Changing a nanobody against a bacterial RidA family protein

The surface that this nanobody covers on its target, a bacterial RidA family protein, is made of loops, including the stretch at the very start of the chain. It mixes aliphatic and aromatic side chains with polar groups and acidic residues.

The target sequence is: MLHYSQAVRIGDRVEISGQGGWNDDLVVAADLEDEIAQAFRNVERILSTAGASWANVVHVNSYHVGGFPPVVNETMAALFRRYMPDHAPIWTQIGVDALGLPEMRIEIRVTAIVR

The starting nanobody sequence is: QGQLVESGGGLVQPGGSLRLSCADAGSILSAKIYAWYRQAPGKERELVARITIGGSTYYADFVKGRFTISRDNAKSTLYLQMNSLKPEDTAMYYCARILKFSSPFDIYWGQGTRVTVSA

Structure prediction before any mutation:
């Protein structure tokens, strides 16, 4: 059994486990843009359990299978503007060979500061 | 060796049927999701079907109503009924147990059972 938490709060800092583009039935969206959008919704949900939201996010790490065709960054940037209209986080983006489910193409973890 | 044991694979003619079984002898029914994946030679492993502990199911688009996933919790056994089989269904079929809905996933893979649909 894996021994880990979905989110941890350390003072005013919140860290989360990575989130992918799955729905409540663990179905990864077929369309890449929809997978990315769902990952943003899943990040929002986990952050809320620790009293945070995308508005508090200061650092984004994103992990991608399948390289970086233009749609990847176009979608990420559009979602950054939608979820964080009043600031921009720092962002590290890494290509990887595989993620936790064979069908996954993106995973996102973030750091948030509450206050 | 994992705790998942698949069976029921074999050689079948196009249009035929097979029933795959996956025994989870080591589980006490704590897994939230069971799934079938398949991998054809030279291809990526792909999701076929999935069932939650509450009975909700999902099927990949290529299934098109031909396959049915089910489980018997009393026997800790997962099934995949495959009907109207096509040559493109030829693959190694794996069952999987997933304990959590989030990454990192606690996924356990079976060893697989081979399905060959000869044309």
């Amino acid at each position: 059994m894996l021994h880990y938490s979905q989110a941890v709060r350390i003072g005013d800092r919140v860290e989360i486990s990575g989130q992918g583009g799955w729905n409540d039935d663990l179905v990864v969206a077929a369309d890449l843009e929809d997978e990315i959008a769902q990952a943003f919704r899943n990040v929002e949900r986990i952050l809320s359990t620790a009293g945070a939201s995308w508005a508090n996010v200061v650092h984004v790490n994103s992990y991608h299978v399948g390289g970086f065709p233009p749609v990847v960054n176009e979608t990420m940037a559009a979602l950054f503007r939608r979820y964080m209209p009043d600031h921009a986080p720092i962002w590290t983006q890494i290509g990887v060979d595989a993620l936790g489910l064979p069908e996954m193409r993106i995973e996102i973890r973030v750091t948030a500061i509450v206050r | 060796q994992g705790q998942l044991v698949e069976s029921g694979g074999g050689l079948v003619q196009p249009g035929g049927s097979l029933r795959l079984s996956c025994a989870d002898a080591g589980s006490i029914l704590s897994a939230k999701i069971y799934a079938w994946y398949r991998q054809a030679p030279g291809k990526e492993r792909e999701l076929v079907a999935r069932i939650t502990i509450g009975g909700s199911t999902y099927y990949a688009d290529f299934v098109k109503g031909r396959f049915t996933i089910s489980r018997d919790n009393a026997k800790s056994t997962l099934y995949l009924q495959m009907n109207s089989l096509k040559p493109e269904d030829t693959a190694m079929y794996y069952c999987a147990r997933i304990l959590k809905f989030s990454s990192p996933f606690d996924i356990y893979w079976g060893q697989g059972t081979r399905v060959t649909v000869s044309a």

All structures and shifts in binding described here are computed, and none has been measured. Residues are numbered sequentially along each chain, without an antibody numbering scheme. Each candidate is made from, and compared with, the parent sequence, meaning the best design up to that point. CDR1, CDR2 and CDR3 are the nanobody's variable loops, and every change is made in the nanobody.

Do I98T and S103D together make the binder stick better to the target? No, they make predicted binding worse. In the parent's CDR3, I98 rests against target L26, while S103 lies against target W22 and hydrogen bonds to target E107. The candidate cannot be placed reliably on the target. Threonine offers less nonpolar surface, and aspartate would bring a negative charge near a glutamate, so either change could be responsible.

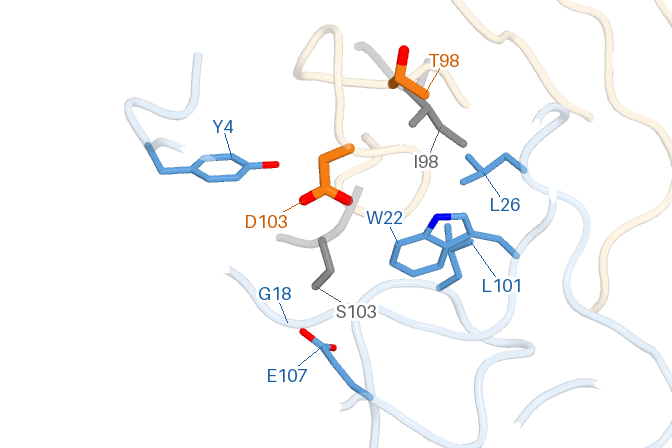
I98T and S103D are laid onto the earlier design's pose near target L26, W22 and E107, with old side chains gray, new ones orange and target residues blue. In every panel, a dashed line is a polar contact in that particular model; the text goes by what most predictions agree on, which may be fewer bonds.

Is S103I a gain-of-affinity substitution? No, it reduces predicted affinity. Isoleucine lacks the hydroxyl with which the binder's serine bonds to target E107, and it needs more room beside target W22. No dependable bound structure emerges, but a reasonable inference is that this spot suits a small polar residue despite its aromatic neighbor.

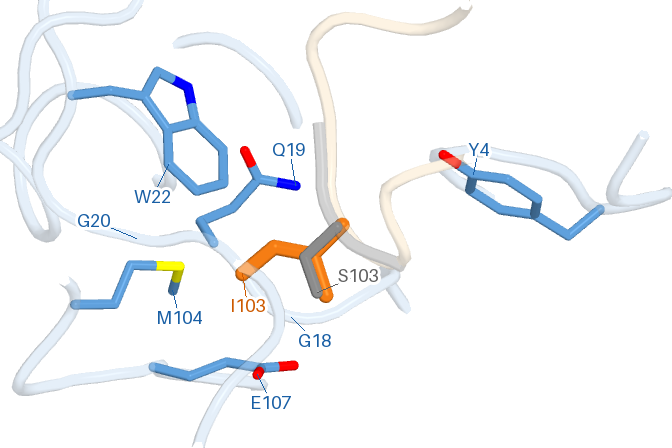
S103I is shown with target residues including G18, W22 and E107.

Is it true that F105W would leave binding unaffected? No, binding is predicted to drop. F105 in the binder's CDR3 nestles among target W22, L26, G100, L101 and M104, a largely hydrophobic patch well suited to a phenyl ring. Tryptophan is also aromatic, but its larger ring system may not fit the same space. Where it would actually sit remains uncertain.

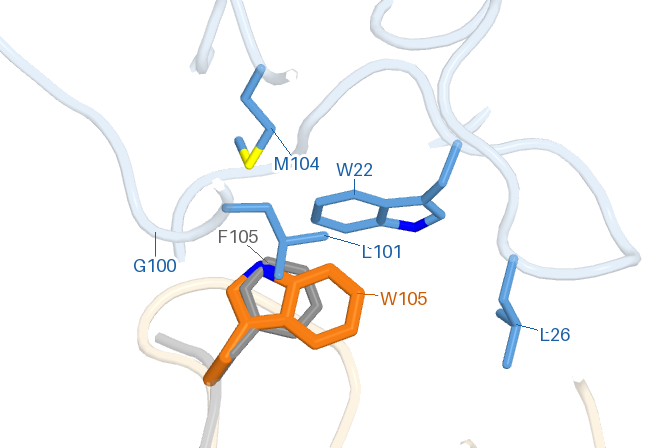
F105W is shown among target W22, L26, G100, L101 and M104.

Does F105G help the binder hold on to the target? No, modelled binding gets worse. Glycine removes the whole side chain that lies between target W22, L26 and L101, and the candidate has no convincing placement. The likely cost is an unfilled hydrophobic patch, perhaps along with a looser loop.

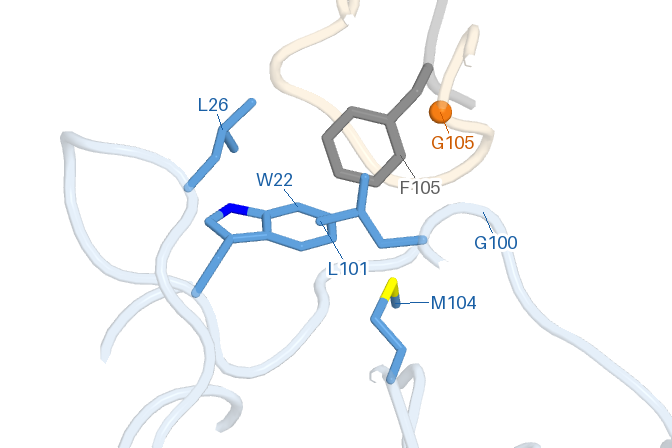
F105G is shown beside the target patch that includes W22, L26 and L101.

Do K32S and P104I together bring a gain in affinity? Yes, predicted affinity improves. Binder position 32, in CDR1, has no lasting contact with the target as either lysine or serine. In CDR3, I104 keeps the proline's packing and backbone hydrogen bond with target Y4 and also reaches target L2, a good partner for an aliphatic side chain.

Nearby contacts shift too. Binder I98 moves from target L26 to L101, binder K100 settles against target W22 and L26, and binder F101 gives up its backbone hydrogen bond to target W22 and its contact with target D24. These shifts make a CDR3 effect plausible, but neither change is tested alone. Both are carried into the new parent sequence.

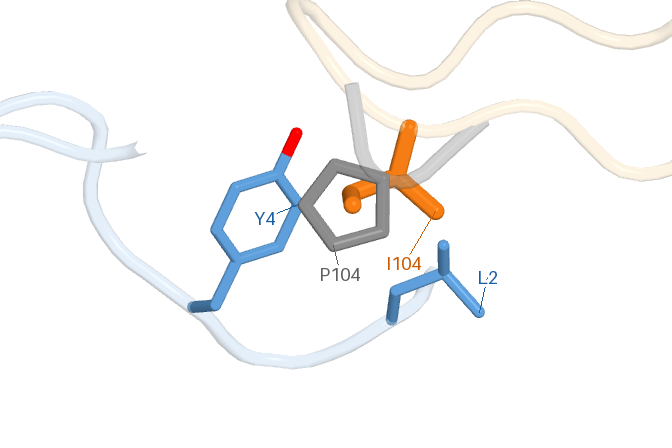
P104I is shown with target L2 and Y4.

Would Y58K leave binding to the target as it is? No, computed binding falls sharply. Y58, in the binder's CDR2, leans on target V27. Lysine replaces a broad ring with a flexible, charged chain, probably a poor cover for a nonpolar valine, and the resulting complex is too uncertain to show new contacts.

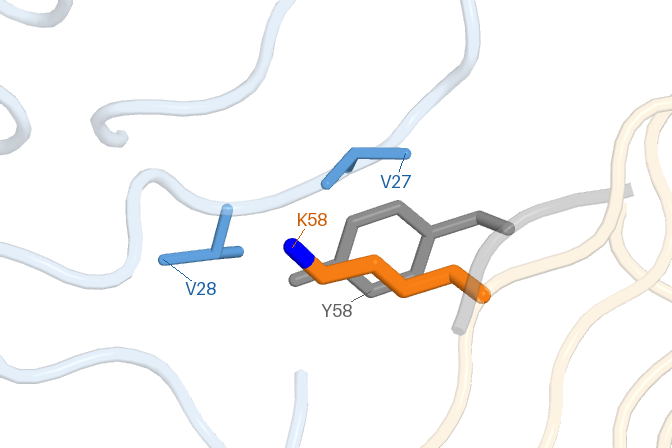
Y58K is shown with target V27 and V28.

Does Y58F make the binder stick better? No, predicted binding stays roughly where it was. Phenylalanine meets target V27 just as tyrosine does. Elsewhere, binder T52 picks up contact with target D25, while binder R50 loses its packing against target L26. Taken with the lysine result, this suggests that the ring matters at position 58 and the hydroxyl is dispensable. The parent sequence keeps Y58.

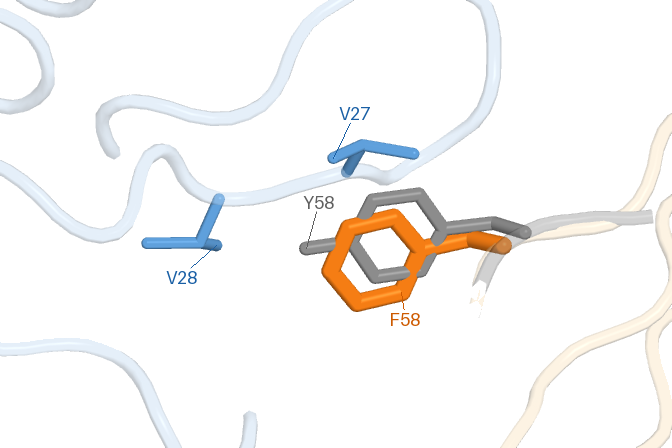
Y58F is shown beside target V27 and V28.

Is R50Y an affinity-raising change? No, it greatly reduces predicted affinity. In the current parent, R50 of CDR2 lies against target L26, hydrogen bonds to that residue's backbone and forms a salt bridge with target E103. Tyrosine cannot supply the positive charge or copy arginine's hydrogen-bonding geometry. Those losses may explain why no trustworthy binding arrangement appears.

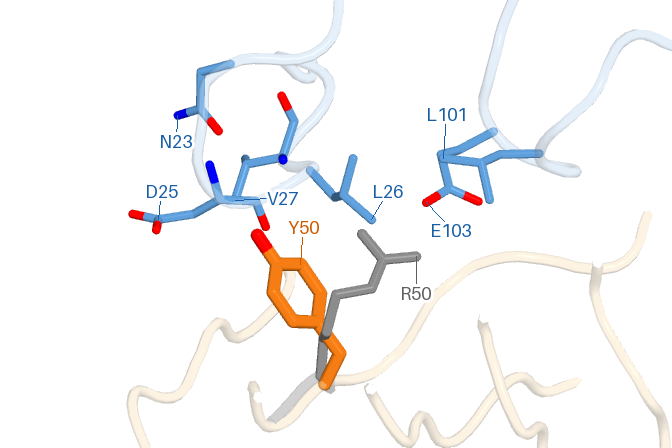
R50Y is laid onto the earlier design's pose near target D25, L26 and E103.

Is it true that I98L would make no difference to binding? No, binding is expected to drop steeply. Binder I98 now touches target L101, whereas the leucine candidate cannot be positioned with confidence. The two side chains share their size and nonpolar character, so shape is the likelier issue. Isoleucine branches next to the backbone, which may help it fit here or support the base of CDR3.

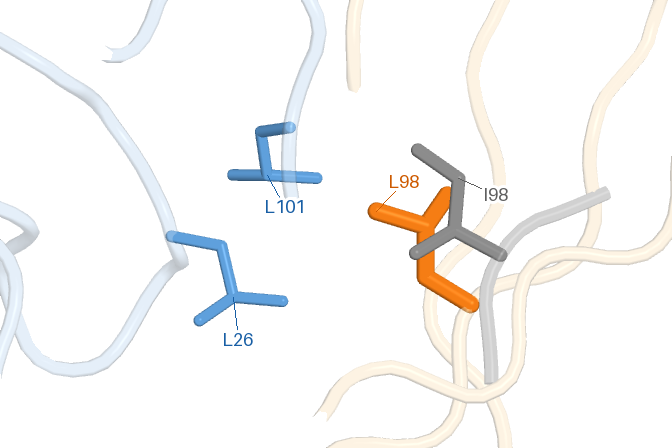
I98L is shown with target L26 and L101.

Does S102P tighten the binder's hold on the target? No, it weakens predicted binding. S102 in CDR3 touches target Q6 and hydrogen bonds to it. Proline keeps the contact, loses that bond and gains a backbone hydrogen bond with target Y4, which binder F101 now also rests against. However, binder R50, I98 and K100 lose their packing with target L26, L101 and W22, respectively. Proline's rigid ring may bend the loop in a way that costs more across the interface than it gains locally.

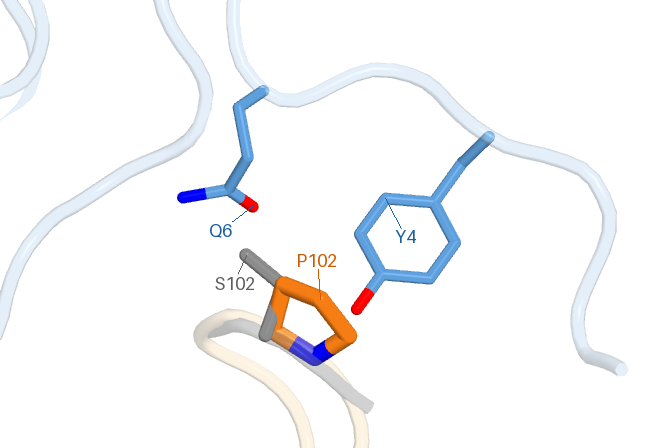
S102P is shown with target Y4 and Q6.

Is S103Y a gain-of-affinity substitution? No, modelled affinity is much lower. In this parent, binder S103 sits against target W22 within a web of hydrogen bonds to target Y4, Q6 and the backbone of G18. Tyrosine carries a hydroxyl too, but at the far end of a bulky ring, and it yields no reliable complex. As with isoleucine, the side chain is probably too large for this polar niche.

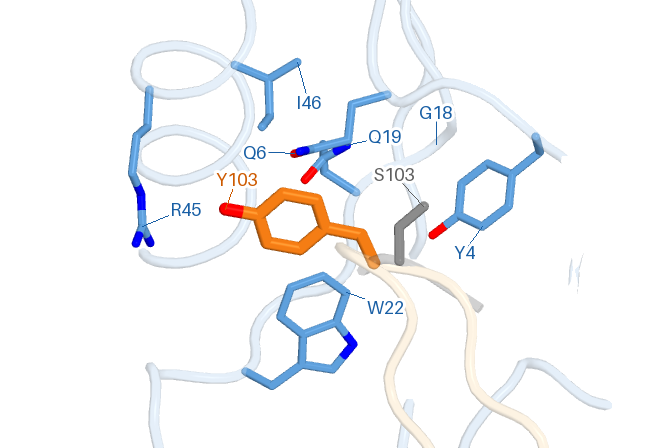
S103Y is shown with target residues including Y4, Q6, G18 and W22.

Would S102N and F105Q together leave binding unaffected? No, predicted binding drops a long way. In the parent, binder S102 bonds to target Q6, and binder F105 fills the space among target W22, L26, G100 and L101. The candidate's own contacts cannot be established. A polar glutamine seems ill suited to that hydrophobic patch, but its effect cannot be separated from the asparagine's.

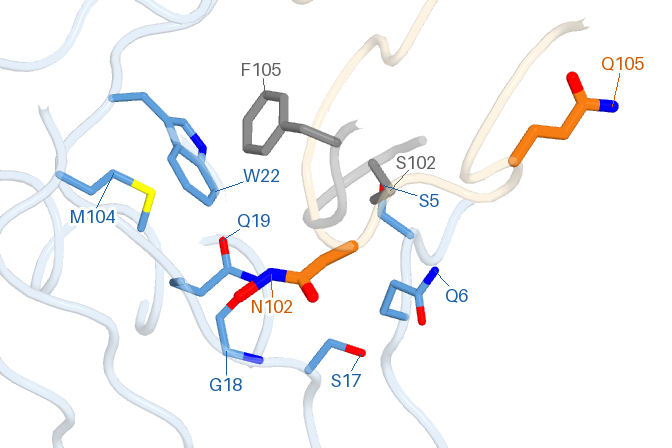
S102N and F105Q are shown with target residues including Q6, G18, W22 and M104.

Do K100P and I107V make the binder stick better? No, they make computed binding far worse. Within CDR3, K100 lies along target W22 and L26, presumably using the hydrocarbon part of its side chain, and I107 touches target L101. Proline would shorten the first side chain and constrain the backbone, while valine would trim the second. With both changed at once and no credible bound structure, the loss cannot be assigned to either.

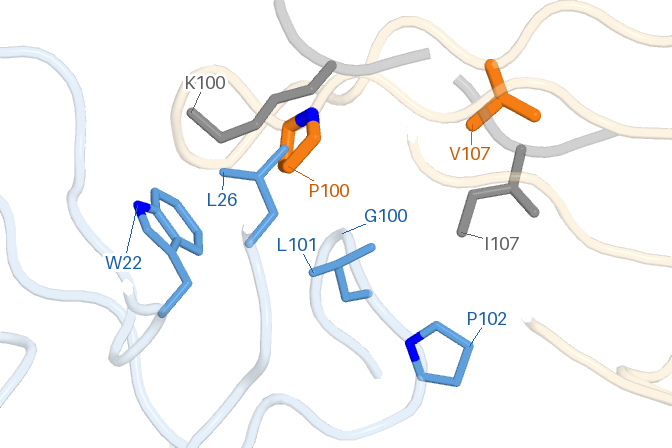
K100P and I107V are shown with target residues including W22, L26 and L101.

Does F105L bring a gain in affinity? No, it cuts predicted affinity severely. Leucine is hydrophobic, but it lacks the flat ring that the binder sets against target W22, L26, G100 and L101, and its placement is unresolved. Since tryptophan and glycine also do worse, the patch appears to select for phenylalanine's particular size and shape.

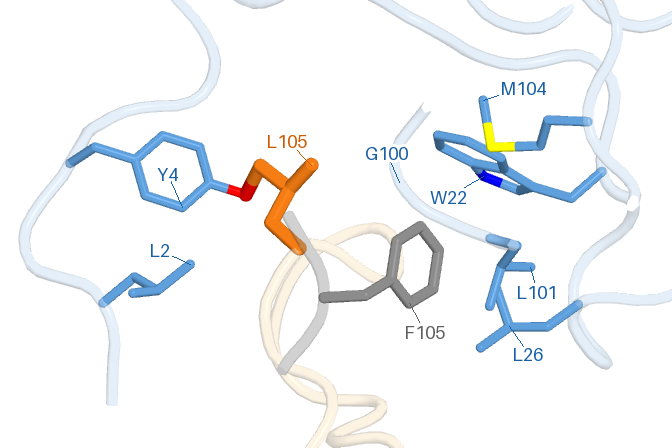
F105L is shown among target residues including W22, L26, G100 and L101.

Is it true that I107L would leave binding where it is? No, binding is predicted to decline. The parent's I107 makes a nonpolar contact with target L101, which leucine could in principle make too, but the modelling does not settle how this candidate sits. The contacts alone do not explain the loss, although the different branching may matter.

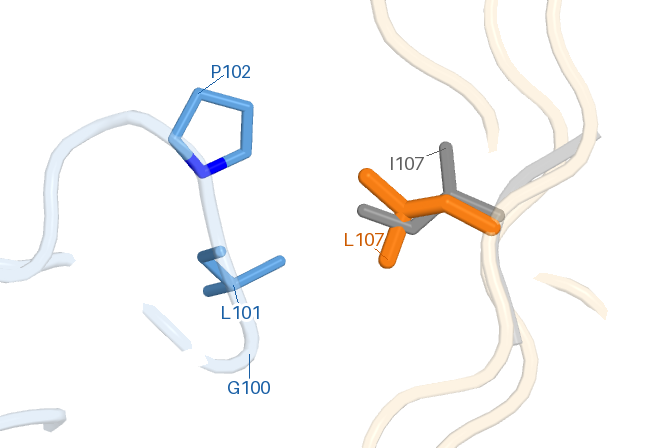
I107L is shown with target G100, L101 and P102.

Does F101Y make the binder stick better to the target? Yes, it improves predicted binding. Both rings at this CDR3 position rest on target M1 and L2, and both residues form a backbone hydrogen bond with target Y4. The only contact difference is that binder S102 loses its hydrogen bond to target Q6. The added hydroxyl has no evident partner, so the contacts leave the gain unexplained. Y101 joins the parent sequence.

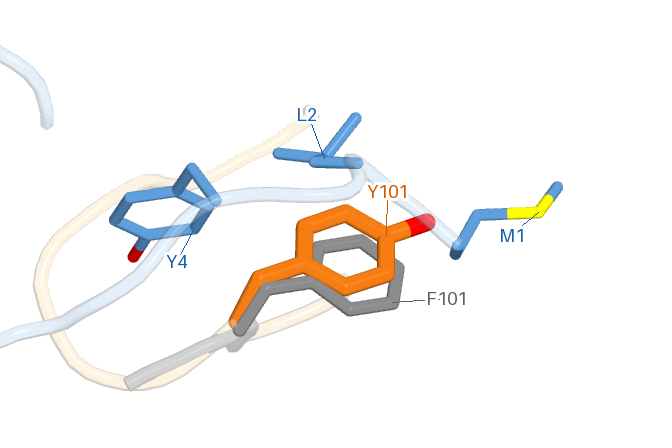
F101Y is shown with target M1, L2 and Y4.

Is Y101M a gain-of-affinity change? No, predicted affinity falls a great deal. Methionine still reaches target M1 and L2 and keeps the backbone bond to target Y4. Binder S102 gains contact with that tyrosine, but binder S103 loses its side-chain hydrogen bond to it, and binder R50 no longer packs against target L26. An aromatic ring at 101, whether phenylalanine or tyrosine, may hold the loop in place better than a flexible chain does.

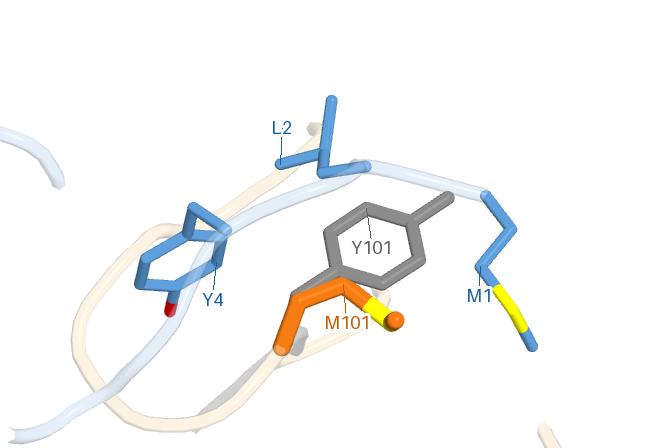
Y101M is shown beside target M1, L2 and Y4.

Is it true that S102G would leave binding unaffected? No, binding is predicted to rise. In this parent, binder S102 touches target Q6 without hydrogen bonding to it, and glycine only grazes target Y4, Q6 and W22. Added contact is therefore an unlikely cause. Glycine may instead let CDR3 turn with less strain, an inference that also fits the loss with rigid proline. The change is kept.

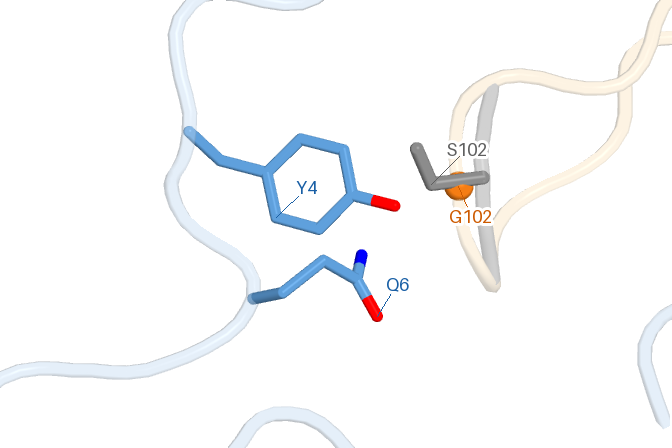
S102G is shown beside target Y4 and Q6.

The best design overall carries K32S, F101Y, S102G and P104I. Its predicted binding is far better than that of the starting nanobody, and its modelled interface is moderately confident.

Its sequence is: QGQLVESGGGLVQPGGSLRLSCADAGSILSASIYAWYRQAPGKERELVARITIGGSTYYADFVKGRFTISRDNAKSTLYLQMNSLKPEDTAMYYCARILKYGSIFDIYWGQGTRVTVSA

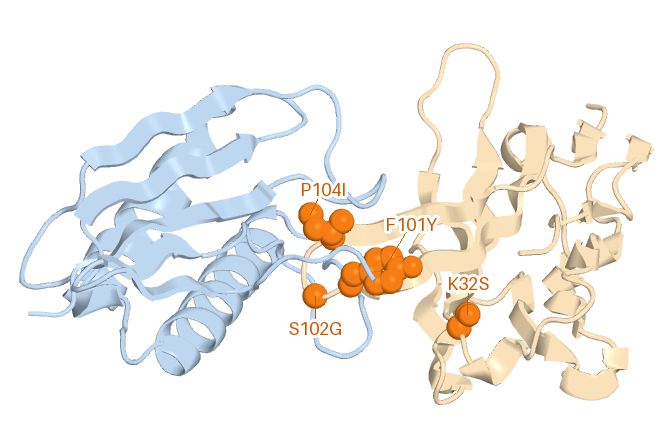
The whole final complex is shown with the target pale blue, the binder pale orange and the side chains that differ from the start as orange spheres.

Against this target, the predictions favor a CDR3 with closely fitted hydrophobic side chains. Binder F105 fills the patch around target W22, L26 and L101, with binder K100 alongside and isoleucines at 98 and 107 against target L101. At the start of the target chain, they favor an aromatic residue at binder 101, preferably tyrosine, and isoleucine at 104, though the latter is supported only together with K32S. Between these, small residues do best: glycine at 102, and serine at 103 for hydrogen bonds to target Y4, Q6 and G18.

Outside CDR3, the predictions favor arginine at binder 50, paired with target E103 and the L26 backbone, and either tyrosine or phenylalanine at 58 over target V27. Binder I33, Y37, L47, T52 and W109 also line the interface, but their preferences are untested. The changes to avoid for predicted binding are bulk at 103, proline at 102, loss of the arginine at 50 and loss of the rings at 58 and 101. Even apparently mild swaps, such as leucine at 98, 105 or 107 or tryptophan at 105, are expected to weaken binding.